The target is a glycosyltransferase family 1 protein from Rhodobacterales.

Target sequence: MIGPSFATAPTLLRALLGKRPPTAGRTFDLHARFELSGTPWYSAMRAEADAAVSALAGVSVLRGTGVSHARFLAEMRHSRVCLSPFGYGEVCWRDYEAVLTGAVLVKPDMSHVETDPDIFIPWETYAPLAWDLSDLPDVLHRLLADEALRIRIATQAHDILRRWLGSDAFARRLAPLLAAQATT

Starting minibinder sequence: SILFAVITRRKDEDGRPYLIKVPLFTDRGVFVVILRSNREEVERRLRRRHDRYGDFDPDELLFGSLFDY

All structures and binding effects described here are computed predictions, not laboratory measurements.

## Trial 1: R10E+L24M+D68N

Binder R10 forms a salt bridge with target E90, L24 grazes target L174, and loop residue D68 pairs with target R46. With R10E+L24M+D68N, predicted affinity is far lower, and no reliable pose emerges. Placing a negative charge beside target E90 is a plausible cause, although the edits cannot be separated.

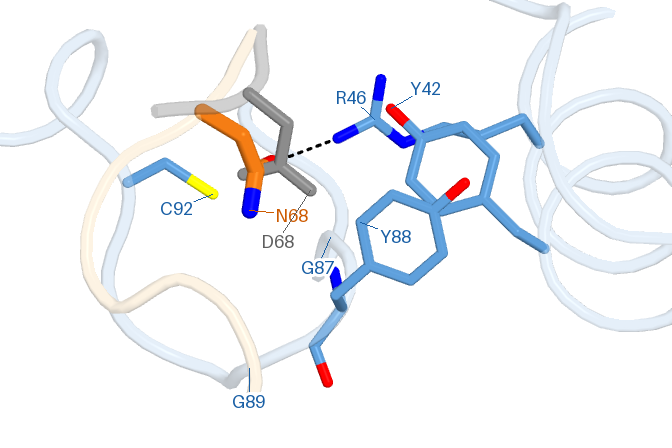
D68N near target Y42, R46 and Y88, with the old side chain gray, the new one orange and target residues blue. In every panel, a dashed line is a polar contact in that particular model; the description keeps to bonds found in a majority of the models.

## Trial 2: V22L+L35A

On the binder's second strand, V22 lightly touches target L174; on the third, L35 rests against target L177 and Q181. The V22L+L35A variant is predicted to bind worse. Its placement is uncertain, but alanine may be too short to cover this helical surface.

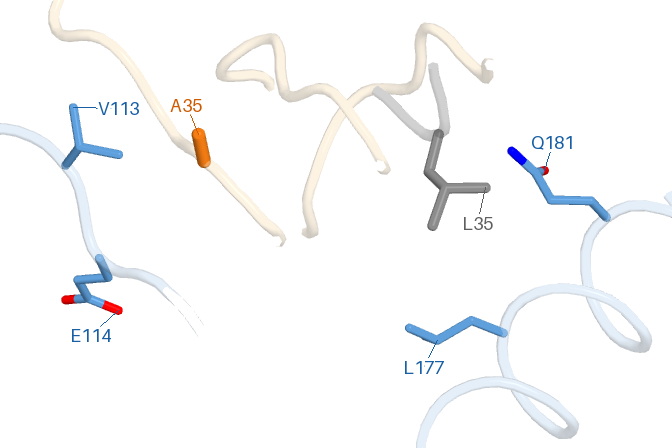
L35A, overlaid on the earlier pose, with target L177 and Q181.

## Trial 3: K11I+L35F

K11I+L35F replaces a first-strand lysine that forms a salt bridge with target E114, along with the leucine beside target L177 and Q181. Predicted affinity increases, and both edits enter the working design.

Binder I11 lies against target H112 and E114 and gains a backbone hydrogen bond to H112, while F35 keeps the leucine's packing partners. Isoleucine's preference for strands and phenylalanine's broader surface could each contribute.

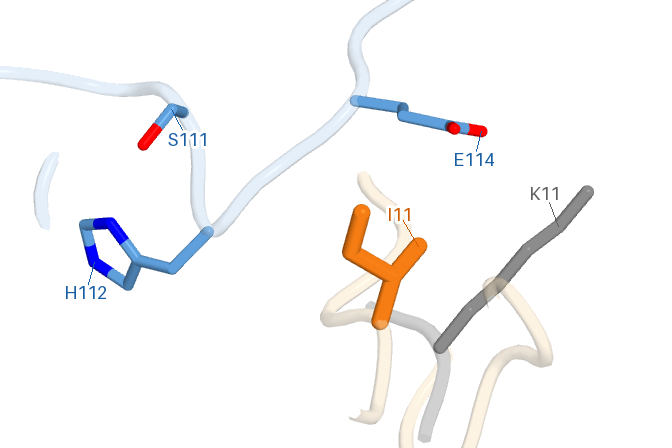
K11I beside target S111, H112 and E114.

## Trial 4: R9L+R49H+H50L

Binder R9 bonds through its backbone to target E114. In the first helix, R49 forms a salt bridge with target E90 and hydrogen bonds to the target backbone at G87 and Y88, while H50 meets target W41. R9L+R49H+H50L comes out far behind in the prediction. With no dependable pose, the cause is unclear, though histidine is unlikely to reproduce the arginine's network.

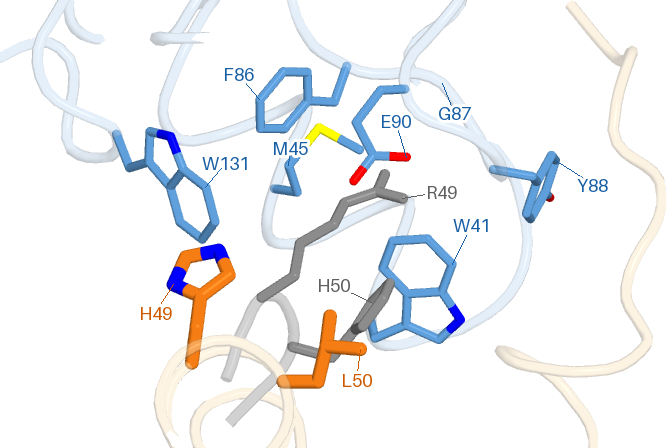
R49H+H50L, overlaid on the earlier pose, near target W41, E90 and W131.

## Trial 5: R49K+L61Y

R49K+L61Y alters the same arginine and a second-helix leucine that contacts target W41 and Y88. Predicted affinity decreases sharply.

The binder shifts: K49 pairs with target E48, and Y61 hydrogen-bonds to target G89 and E90. Near the binder's N-terminus, contacts with target P10, R14 and F170 disappear. The displacement may cost more than the new bonds provide, but it cannot be assigned to either edit.

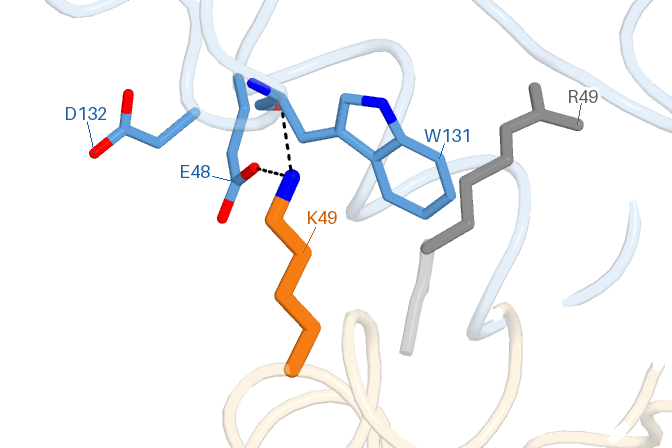
R49K near target E48, W131 and D132, with the old binder overlaid on the new pose.

## Trial 6: I7Y+R10F

In the binder's first strand, I7 sits against target D116, L174 and L177, and R10 pairs with target E90. I7Y+R10F underperforms in silico.

Y7 retains a backbone bond to target D116 but no longer packs against L174, and F10 touches target E90 without complementing its charge. The lost salt bridge or a poorer fit of the bulky tyrosine could be responsible.

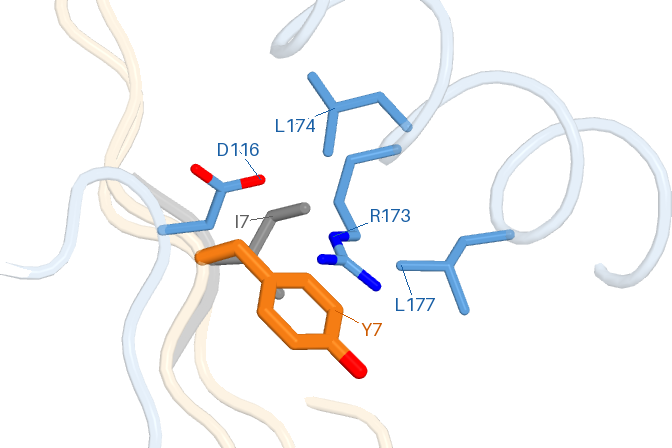
I7Y among target D116, R173, L174 and L177.

## Trial 7: F35V+R52E+F67P

Binder F35 covers target L177 and Q181. In the loops, R52 pairs with target E48, and F67 nestles against target V91, C92, W93 and Y96. F35V+R52E+F67P is predicted to bind much worse and cannot be placed with confidence. Removing two aromatic rings and introducing an acid near target E48 are all possible liabilities.

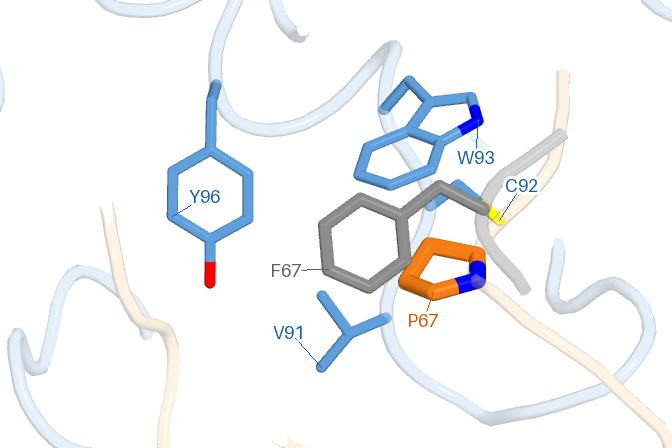
F67P beside target V91, C92, W93 and Y96.

## Trial 8: F4A+F35N

Binder F4, on the first strand, fills a hydrophobic pocket of target P10, L13, W93, Y96, W164 and L165, while F35 lies on target L177 and Q181. Predicted affinity is much lower for F4A+F35N, and the model settles on no convincing arrangement. Alanine probably leaves the pocket empty, and polar asparagine may add to the loss.

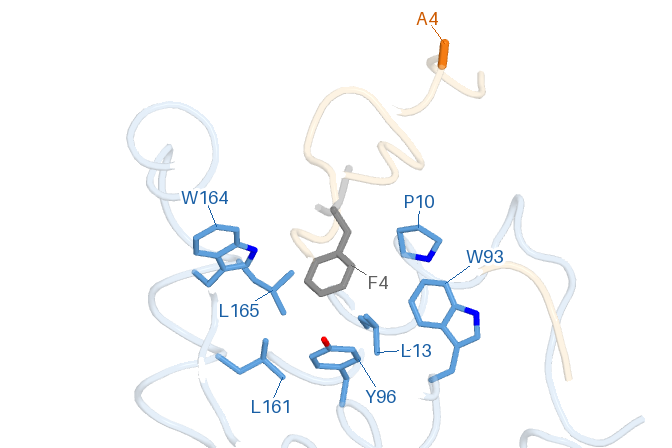
F4A, overlaid on the earlier pose, among target L13, W93, Y96 and W164.

## Trial 9: A5D+V6A

Further along that strand, the backbone of A5 bonds to target W164, and V6 contacts target Y96 and P117. A5D+V6A underperforms by a wide margin in silico, yielding no trustworthy pose. A new charge and a smaller side chain may both be ill suited to these largely nonpolar surroundings.

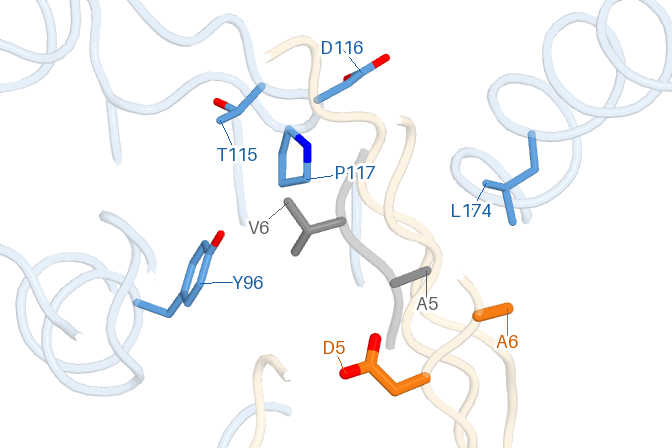
A5D+V6A, overlaid on the earlier pose, near target Y96, D116 and P117.

## Trial 10: I11D+I20L

Binder I11 adjoins target H112 and E114, whereas second-strand I20 has no consistent target partner. With I11D+I20L, predicted affinity decreases steeply.

L20 only brushes target L177. D11 brings its negative charge close to target E114 and loses the backbone bond to H112, while binder residues 5 to 7 also lose contacts. Repulsion may be loosening the strand.

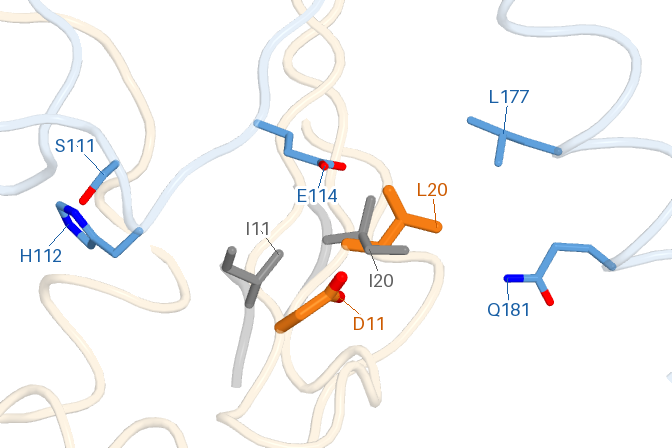
I11D+I20L with target H112, E114 and L177.

## Trial 11: V30P+Y53F+G54P

V30, on the binder's third strand, grazes target F6. Loop residue Y53 lies against target W41, A44 and M45 and hydrogen-bonds to target E48, while G54 skims W41. V30P+Y53F+G54P comes out far ahead in the prediction and becomes the working design.

P30 now packs against target F6, F53 stays on target A44 and M45, and P54 makes no lasting contact. Binder T8 and R10 gain contact with target V113, although I11 loses target H112. These mixed changes do not fully explain the gain; the prolines may stiffen the binder in a favorable shape.

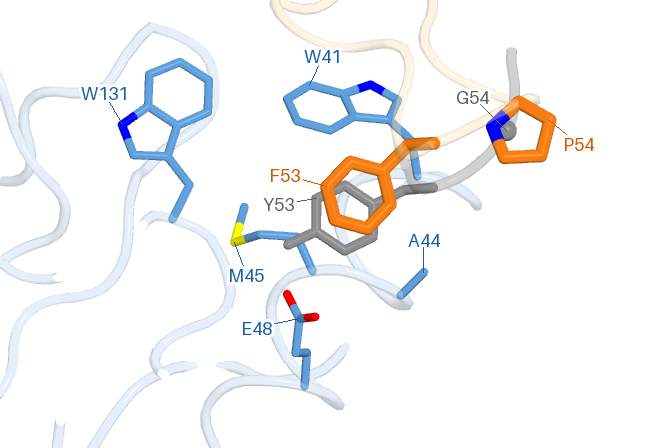
Y53F+G54P near target W41, A44, M45 and E48.

## Trial 12: R49K+D68S

Binder R49 now rests on target H112 and W131. D68 forms a salt bridge with target R46 and hydrogen bonds to target Y42, Y88 and W93. R49K+D68S leaves predicted affinity essentially unchanged and is not carried forward.

K49 keeps both partners, and S68 preserves the bonds to Y42 and W93. In this design, neither the arginine nor the aspartate's charge appears essential, though opposing effects could cancel.

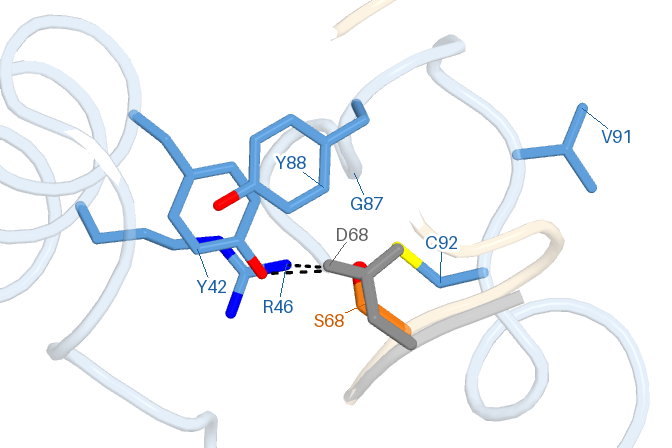
D68S beside target Y42, R46 and Y88.

## Trial 13: T8M+F67S

On the binder's first strand T8 touches target V113, while F67 covers target V91, C92, W93 and Y96. T8M+F67S is predicted to bind far worse.

M8 adds contact with target V91, but S67 scarcely reaches target W93, and binder D68 loses its backbone bond to that tryptophan. A small polar residue seems a poor substitute for the ring on this hydrophobic patch.

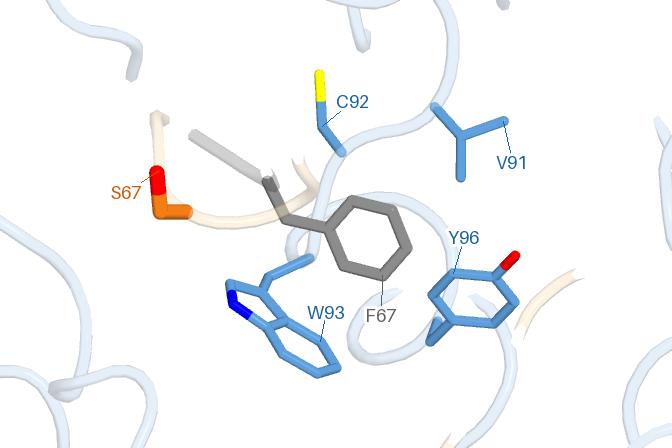
F67S with target V91, C92, W93 and Y96.

## Trial 14: L61Y+F67S

L61Y+F67S combines that same serine edit with replacement of binder L61, now against target Y88 and G89. Predicted affinity is lower than for the working design.

Y61 again bonds to target G89 and E90, while S67 meets target F6 instead of the phenylalanine's patch. The loss is milder than with T8M+F67S, perhaps because tyrosine compensates in this setting or because T8M carries its own cost.

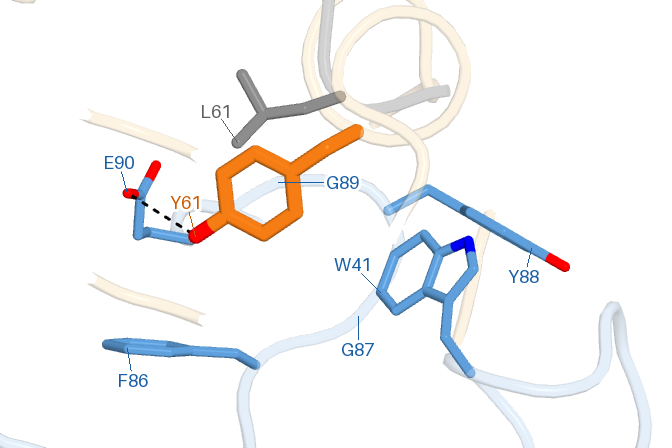
L61Y near target W41, Y88, G89 and E90.

## Trial 15: F4I+L66A

F4I+L66A changes the binder phenylalanine enclosed by target W93, Y96 and W164, and a loop leucine in marginal contact with target V91. The variant comes out far behind in the prediction.

A66 remains peripheral, but I4 holds no stable contact and the binder shifts, losing backbone bonds to target R14 and W164. Hydrophobicity alone appears insufficient, as the pocket probably needs the reach and flat face of a ring.

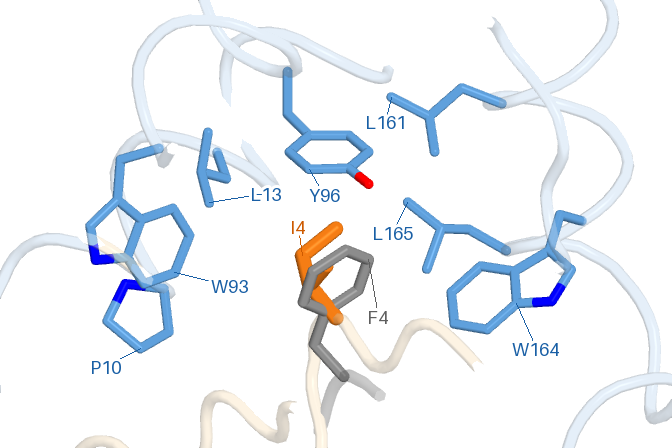
F4I among target P10, L13, W93, Y96 and W164.

## The resulting design and the target's preferences

The best design comes from trial 11, carries K11I+V30P+L35F+Y53F+G54P, and is predicted to bind far better than the starting sequence, with a confidently modelled interface.

Final sequence: SILFAVITRRIDEDGRPYLIKVPLFTDRGPFVVIFRSNREEVERRLRRRHDRFPDFDPDELLFGSLFDY

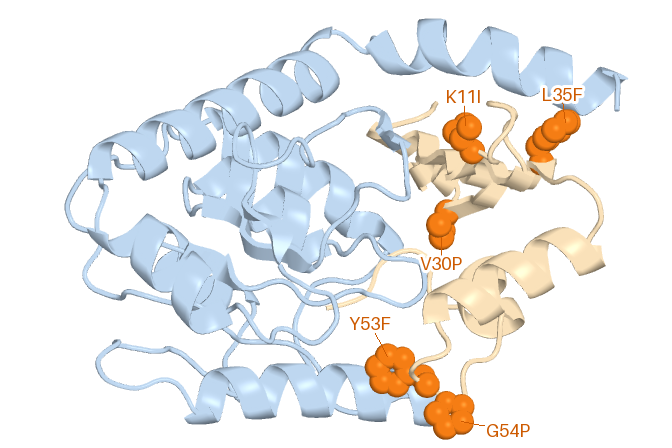
The final complex, with the target pale blue, the binder pale orange and side chains that differ from the start as orange spheres.

The predictions favor a binder strand that pairs with the target backbone at E114 and D116. Along it, they favor phenylalanine at position 4, compact nonpolar residues at 5 to 7, arginine at 10 facing target E90, and isoleucine at 11. At the other end, binder F67 covers the patch around target W93, and Y69, never edited, is modelled bonding to target E35, H69 and E97. Phenylalanines at binder positions 35 and 53 and prolines at 30 and 54 are also favored, while lysine at 49 and serine at 68 are tolerated together.

The predictions argue against acidic side chains facing target E48, E90 or E114, and against shrinking binder positions 4, 35 or 67. Because every trial combines edits, each of these preferences remains an inference.